Substitutions in a minibinder against a DUF1232 protein

The target is a DUF1232 domain-containing protein from Bacillota.

Target sequence: MNDESKYEKHYSDDGFWKKLKKVAIAAGLKVVYSGLTLYYALESPKTDAKSKAIIYGALGYLIFPIDAIPDAIPVIGYADDLGVLLFAAGRVAMSIDSVVKQKAKDKLVDFFGESAINQNEIDEVNKQIDGDET

Starting binder sequence: NLEEEVEELLEEVEELIEEGEEEAEKVEDSGRFRSTLGIAKSQRKGFKIFFEQIVEENGPRMPIELNILRKGLRKVIMILRILLAKIKAAQ

Backbone model:
């Protein structure tokens, strides 16, 4: 039996989406949106093998605390997680075009409803992905 | 040196994952532990590629980028140590 292939499915099944919602409760909109841009970048034909590995690493980093120690999440915090995610997104920014960004925004609306979306926060993340920092 | 420190942290993550896999073999019904260790393996691989790209580019942002990796790897190590303790307690 090949049990190793089941690890790769963590990023594409319902388990991932449930874990991402838990991150949103603890970490906020910017973290979730950044994770979604990385997730949809996997579907982009612009994303090469090295970029996919970066994305899998960042997505694994995002959900790993939820799987390993869900009860300790408030203690560990997410203070540095946005930095890691934005760094990963910056490394693959060529794969994160307007189509990917729109898919990520549409999914946020599906998760939380349009009234919960803060466009200023989305704009801040997009500026950092594109390298347009202060 | 920060480059050397990040390399050591990557080695520590790999060692903790290997120990976790060995200890999980001693646990009946270890599937959840092994799945979680698989996620950690994927994140280590991604962080290693980050590190290699940062060093290869050797750009002016290298200290900032390495510090981001250092902080991320320290969090991963903390989580892995807690996971390892849980695996040992399940034996």
């Amino acid at each position: 039996m090949n049990d190793e292939s089941k690890y790769e499915k963590h990023y594409s099944d319902d388990g991932f989406w449930k874990k991402l919602k838990k991150v949103a409760i603890a970490a906020g909109l910017k973290v979730v949106y950044s994770g979604l841009t990385l997730y949809y970048a996997l579907e982009s034909p612009k994303t090469d093998a090295k970029s996919k590995a970066i994305i899998y690493g960042a997505l694994g980093y995002l959900i790993f605390p939820i799987d390993a120690i869900p009860d300790a999440i408030p203690v560990i915090g997410y203070a540095d997680d946005l930095g890691v995610l934005l760094f990963a997104a910056g490394r693959v920014a060529m794969s994160i075009d307007s189509v990917v960004k729109q898919k990520a925004k549409d999914k946020l609306v599906d998760f939380f409803g349009e009234s919960a979306i803060n466009q200023n926060e989305i704009d801040e993340v997009n500026k950092q992905i594109d390298g347009d920092e202060t | 040196n920060l480059e050397e420190e990040v390399e050591e942290l990557l080695e520590e993550v790999e060692e903790l994952i290997e120990e976790g896999e060995e200890e999980a073999e001693k646990v009946e019904d270890s599937g959840r532990f092994r799945s979680t260790l698989g996620i950690a393996k994927s994140q280590r691989k991604g962080f290693k590629i980050f590190f290699e790209q940062i060093v290869e580019e050797n750009g002016p942002r290298m200290p900032i980028e390495l510090n981001i990796l250092r902080k991320g790897l320290r969090k991963v190590i903390m989580i892995l140590r807690i996971l390892l303790a849980k695996i040992k307690a399940a034996q």

Every structure and binding effect here is computed rather than measured.

Is the binder with Phe47→Tyr and Lys75→Thr an upgrade over the starting design? No, it is a large predicted downgrade. In the starting binder, Phe47 on helix 2 rests against target Tyr61 and Val84. Lys75 on helix 3 touches target Tyr61 and Ile76, hydrogen-bonds to the Gly77 backbone and forms a salt bridge with Asp81. The variant cannot be placed reliably. A short, neutral threonine cannot keep that bridge, and the tyrosine hydroxyl may be costly to bury, but the trial does not separate the two effects.

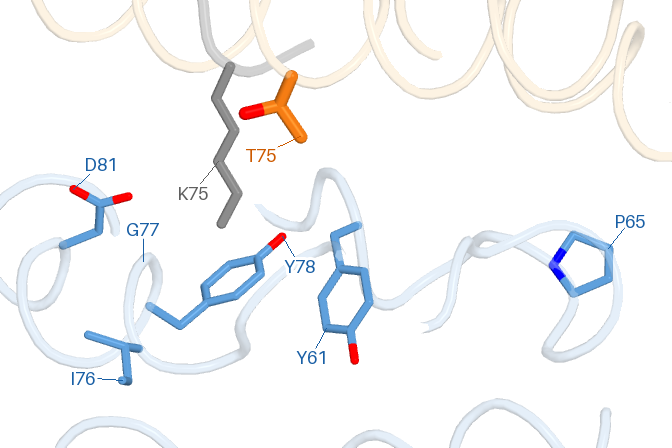
Binder Lys75→Thr, old side chain in gray and new in orange, with target residues including Tyr61, Gly77 and Asp81 in blue. Only one of the repeated predictions is pictured each time, with dashes for its possible hydrogen bonds; the discussion ignores those that don't recur across predictions.

Does Glu3→Val favour or disfavour binding? It is predicted to disfavour binding strongly. Glu3 sits on binder helix 1 and has no lasting contact with the target, yet the variant has no dependable bound structure. The contacts do not explain this result.

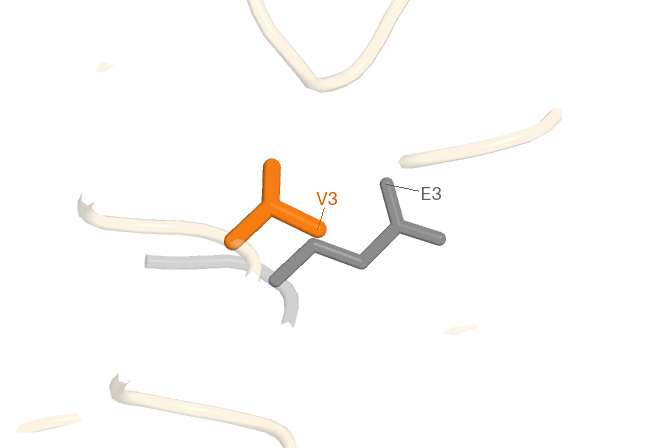
Binder Glu3→Val, with no target residue near enough to draw.

Would you expect Ala40→Phe to destabilise the complex? Yes, the predicted destabilisation is large. Ala40 on binder helix 2 lies against target Phe64, and with phenylalanine there the binder's placement becomes uncertain. A space that suits a methyl group probably cannot hold an aromatic ring.

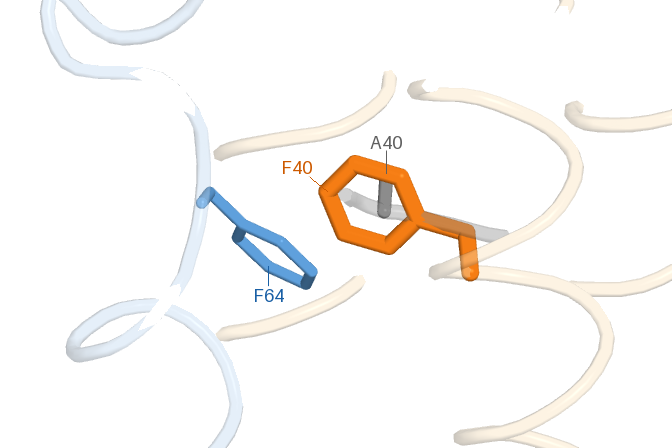
Binder Ala40→Phe beside target Phe64.

Is Ser35→Ala an upgrade over the running best? No, it is a computed downgrade. Ser35 on binder helix 2 hydrogen-bonds to target His10. Alanine lacks the necessary hydroxyl, which may explain the decline, although the variant gives no reliable structure to check.

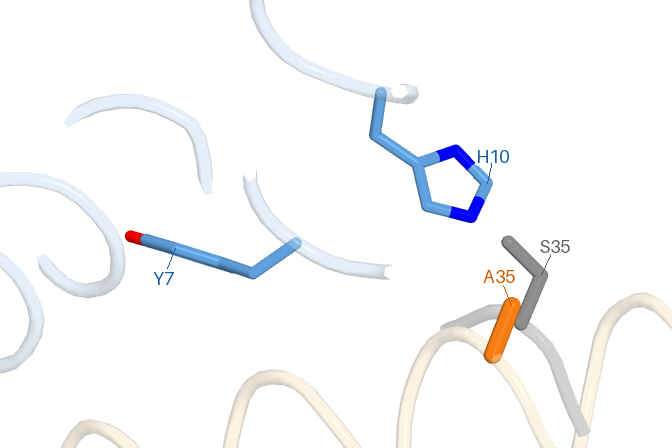
Binder Ser35→Ala near target Tyr7 and His10.

Is binding favoured or disfavoured by Ile39→Glu? It is strongly favoured in the prediction, and this variant becomes the running best. Ile39 on binder helix 2 touches target His10, Gly60, Ile63, Phe64 and Asp67. Glutamate keeps these neighbours except Gly60 and adds a hydrogen bond to His10. Elsewhere, binder Phe50 gains contact with target Arg91, and binder Leu69 with target Phe87. This partly polar patch seems to prefer a side chain that can hydrogen-bond, even one that brings a negative charge close to Asp67.

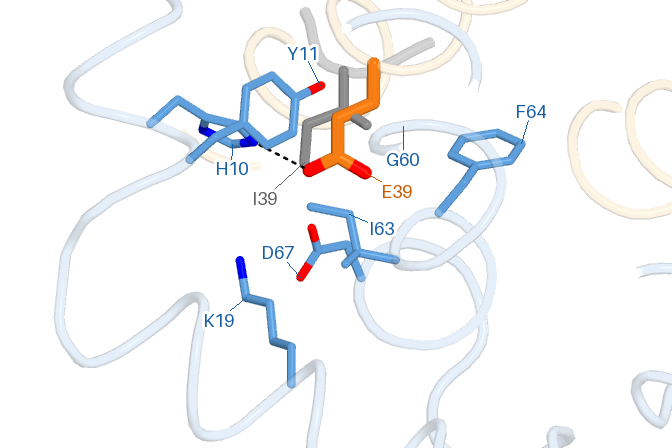
Binder Ile39→Glu among target residues including His10, Ile63, Phe64 and Asp67.

Would Gln43→Ile together with Gln53→Glu destabilise the complex? No, the complex is predicted to be stabilised, and both helix 2 substitutions join the running best. Isoleucine meets target Gly60, Tyr61 and Phe64 as glutamine does, but offers the rings a wholly nonpolar side chain. Gln53 leans on target Arg91, whereas Glu53 forms salt bridges with target Lys50 and Arg91. Binder Glu65 loses its own bridge to Arg91, and binder Glu39 slips off target Ile63. Either substitution, or both, could supply the net gain.

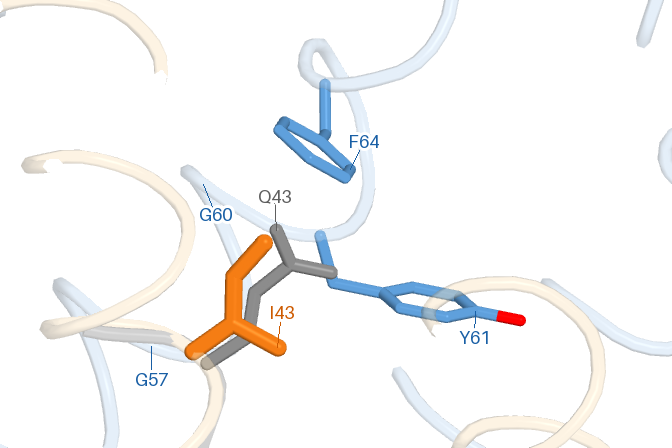
Binder Gln43→Ile with target Gly57, Gly60, Tyr61 and Phe64.

Is Lys86→Phe an upgrade for binding? No, it is modelled as a downgrade. Lys86 on binder helix 3 hydrogen-bonds to the backbone of target Ala68, while phenylalanine rests on Pro70 in a target loop. Other contacts shift too, with binder Arg32 gaining a hydrogen bond to the target's Asp67 backbone. The new contacts apparently do not repay the loss of the lysine.

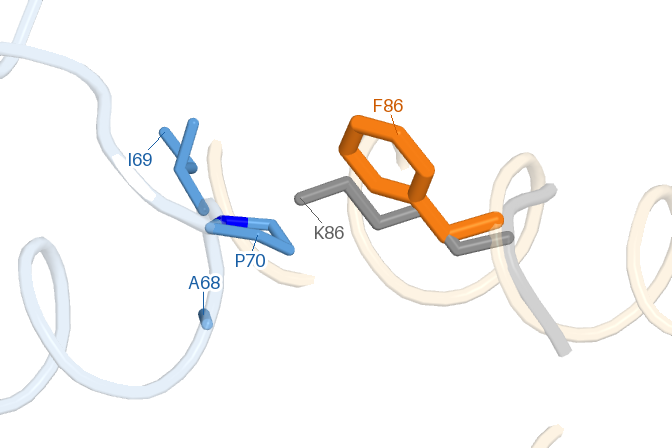
Binder Lys86→Phe with target Ala68, Ile69 and Pro70.

Does Ile54→Val in the binder favour or disfavour binding? It is predicted to do neither, so isoleucine stays. This helix 2 residue touches target Phe87, whereas the shorter valine only grazes target Arg91. Binder Glu65 meanwhile regains its salt bridge to Arg91. The contact with Phe87 may be dispensable at this position, or its loss may be offset.

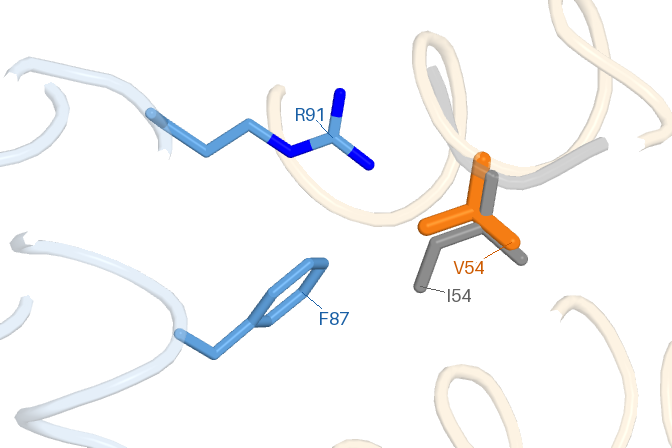
Binder Ile54→Val near target Phe87 and Arg91.

Should Gly72→Tyr make the complex less stable? Yes, it is predicted to be far less stable. Gly72 on binder helix 3 just brushes target Tyr61 and Val84. Tyrosine presses against both, reaches Asp80 and Gly83, and hydrogen-bonds to the backbone of Asp80 and Val84. However, binder Ile68 loses contact with Val84. The ring probably wedges into a close fit, so its added contacts come at the expense of the surrounding packing.

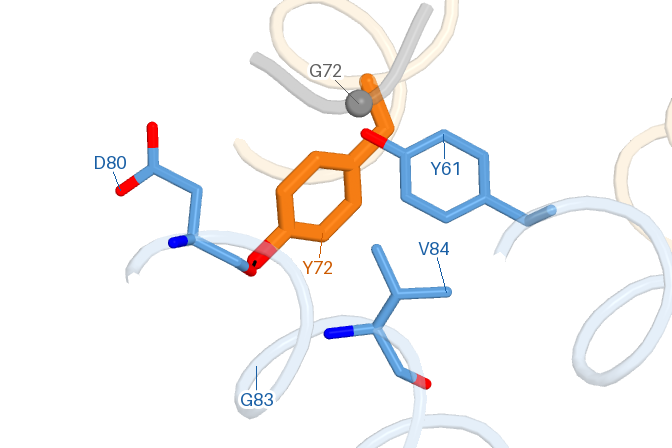
Binder Gly72→Tyr with target Tyr61, Asp80, Gly83 and Val84.

Does Ile79→Leu upgrade the running best? No, the prediction is a downgrade. Ile79 on binder helix 3 sits against target Phe64, Pro65 and Ile69. Leucine keeps these and also reaches target Ile76, so the contacts alone do not explain the result. The two side chains are isomers, which suggests that the position of the branch matters.

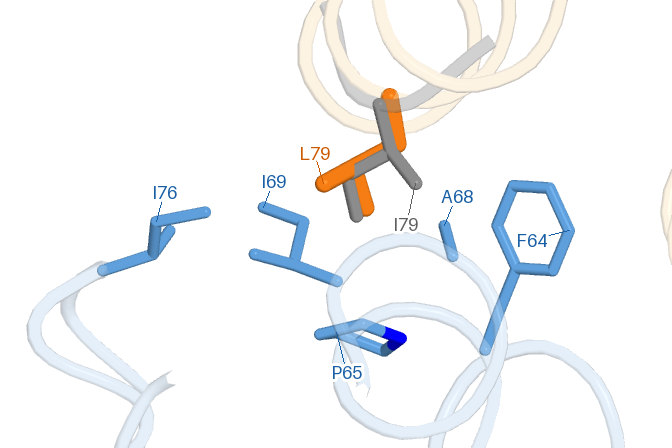
Binder Ile79→Leu with target Phe64, Pro65, Ala68, Ile69 and Ile76.

Would Glu39→Asn favour or disfavour binding? By prediction it does neither, and glutamate is kept. In the running best, binder Glu39 lies against target Asp67 despite their like charges. Asparagine removes that repulsion and hydrogen-bonds to target Tyr11, Asp67 and the Gly60 backbone, while binder Lys86 loses its bond to target Ala68. The tie suggests that glutamate's advantage over isoleucine comes from polarity and does not require a charge.

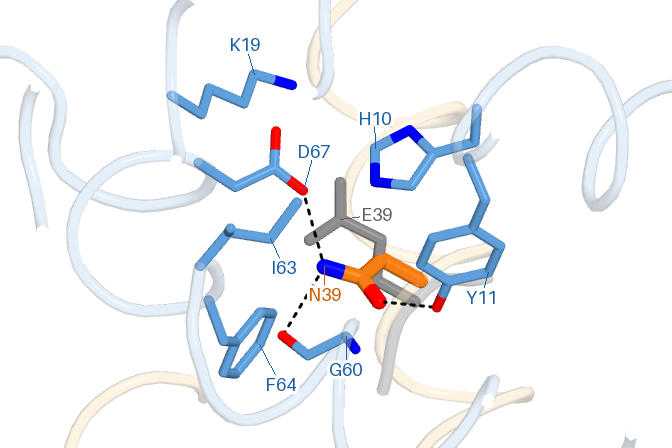
Binder Glu39→Asn among target residues including Tyr11, Gly60 and Asp67.

Would you expect Val76→Met to destabilise the complex? Yes, computed stability falls. Val76 on binder helix 3 touches target Tyr61, and methionine extends to Phe64 as well. On binder helix 2, however, Lys45 leaves target Ala53, and Phe50 and Glu53 lose their packing against target Arg91. The longer side chain may shift how the binder sits.

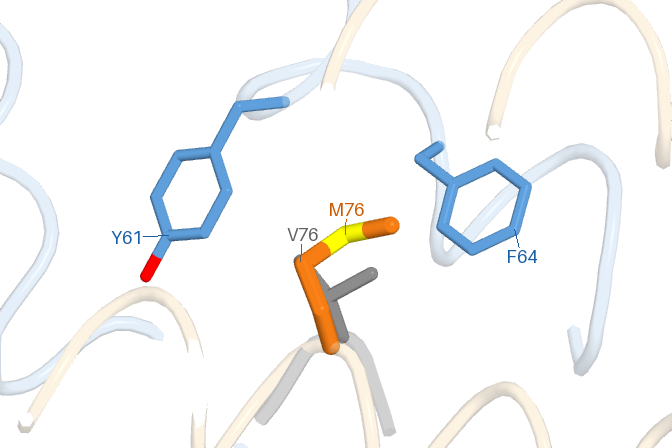
Binder Val76→Met beside target Tyr61 and Phe64.

Are Phe47→Asp and Leu69→Met together an upgrade? No, they are a large predicted downgrade. Binder Phe47 covers target Tyr61 and Val84, and Leu69 on binder helix 3 meets target Phe87. The variant yields no trustworthy bound arrangement. Putting a charge on a hydrophobic patch is the likelier cause, but neither substitution is tested alone.

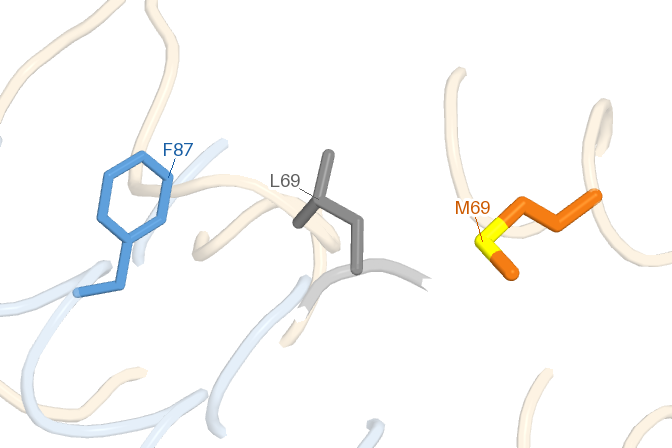
Binder Leu69→Met near target Phe87, with the variant laid onto the earlier design's pose.

Does Gly72→Asn favour or disfavour binding? It disfavours modelled binding. Where glycine hardly reaches the target, asparagine contacts target Tyr61 and Val84 and hydrogen-bonds to Tyr61, while binder Lys71 loses touch with target Asp80. The penalty is smaller than with tyrosine, consistent with a tight site where the cost grows with size.

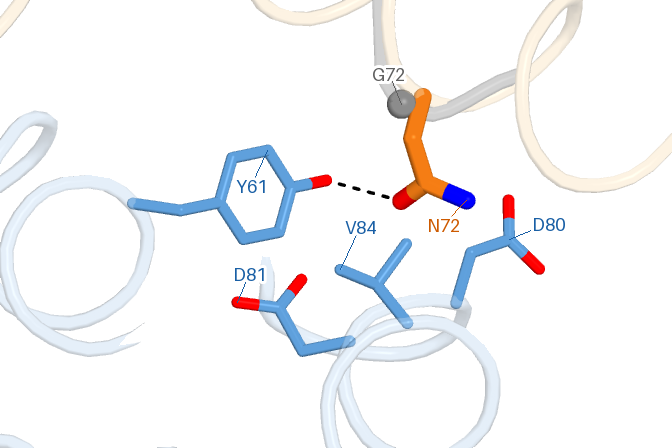
Binder Gly72→Asn with target Tyr61, Asp80, Asp81 and Val84.

Are Ala40→Gln and Glu65→Asp together likely to destabilise the complex? Yes, the predicted loss of stability is large. Binder Ala40 meets target Phe64, and Glu65 on binder helix 3 lies along target Phe87. The variant's placement is too uncertain to show new contacts. Crowding at position 40 would agree with the phenylalanine trial there, though the shorter aspartate may also contribute.

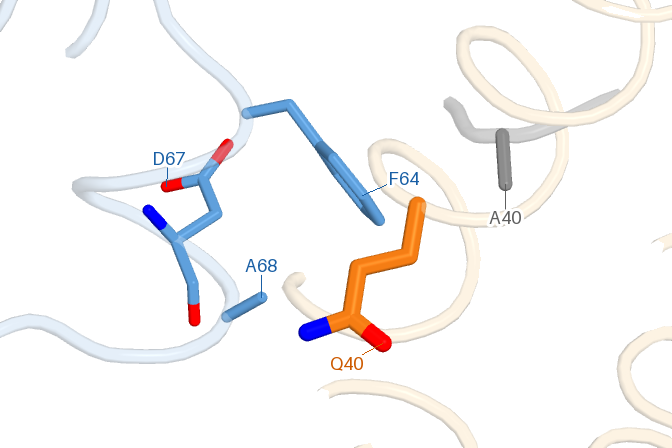
Binder Ala40→Gln near target Phe64, Asp67 and Ala68, with the variant laid onto the earlier design's pose.

Is Ile49→Lys an upgrade over the running best? No, it is a steep downgrade in predicted binding. Ile49 on binder helix 2 touches target Lys50 and Ile54. Lysine keeps only the latter, and binder Lys45 loses contact with target Ala53. Poorer hydrophobic cover and repulsion from target Lys50 are both plausible causes.

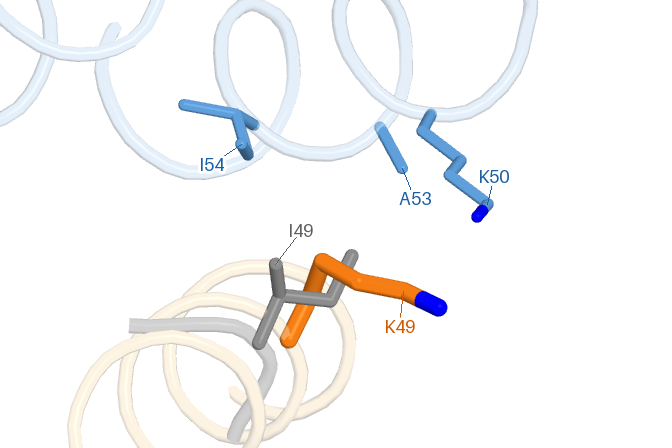
Binder Ile49→Lys with target Lys50, Ala53 and Ile54.

Is binding favoured or disfavoured by Phe50→Met? It is predicted to be favoured, and the substitution is kept. From binder helix 2, both side chains touch target Ile54, Phe87, Ala88 and Arg91, so no new partner explains the gain. Flexible methionine may fit this surface more comfortably than a rigid ring.

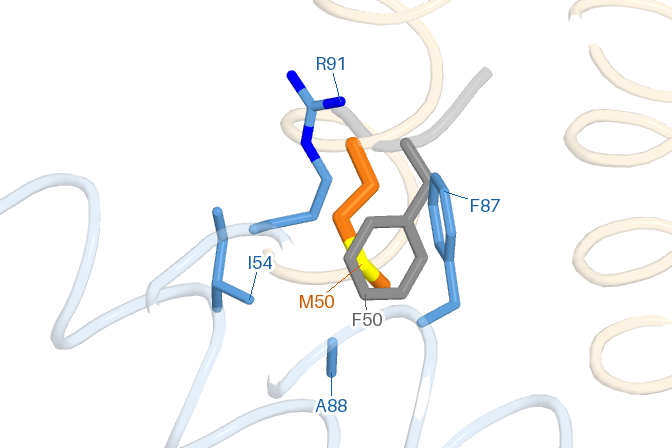
Binder Phe50→Met with target Ile54, Phe87, Ala88 and Arg91.

The best design overall carries Ile39→Glu, Gln43→Ile, Phe50→Met and Gln53→Glu. Its interface is confidently modelled, and it is predicted to bind far better than the start.

Final binder sequence: NLEEEVEELLEEVEELIEEGEEEAEKVEDSGRFRSTLGEAKSIRKGFKIMFEEIVEENGPRMPIELNILRKGLRKVIMILRILLAKIKAAQ

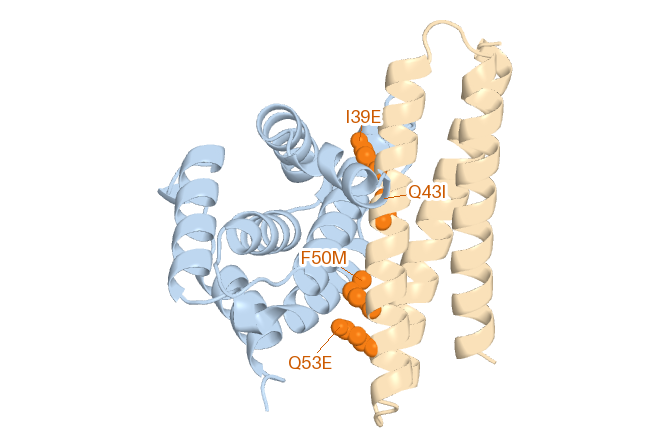
The final complex, target in pale blue and binder in pale orange, with side chains that differ from the start as orange spheres.

The predictions favour a binder whose helices 2 and 3 present a close-fitting hydrophobic face. Binder Ile43, Phe47, Val76 and Ile79 cover the region around target Tyr61 and Phe64, while binder Ile49 and Met50 together cover target Ile54 and Phe87. Around this face they favour hydrogen-bonding side chains: serine at binder position 35, glutamate or asparagine at 39, and lysine at 86. Binder Glu53 pairs with target Lys50 and Arg91, and binder Lys75 with target Asp81, although neither position is tested alone.

The predictions also favour leaving binder Ala40 and Gly72 small and keeping Glu3, even though it makes no steady contact. They argue against lysine at binder position 49, methionine at 76, leucine at 79 and probably a charge at 47. On this target, a side chain's fit appears to matter more than the extra contacts it can make.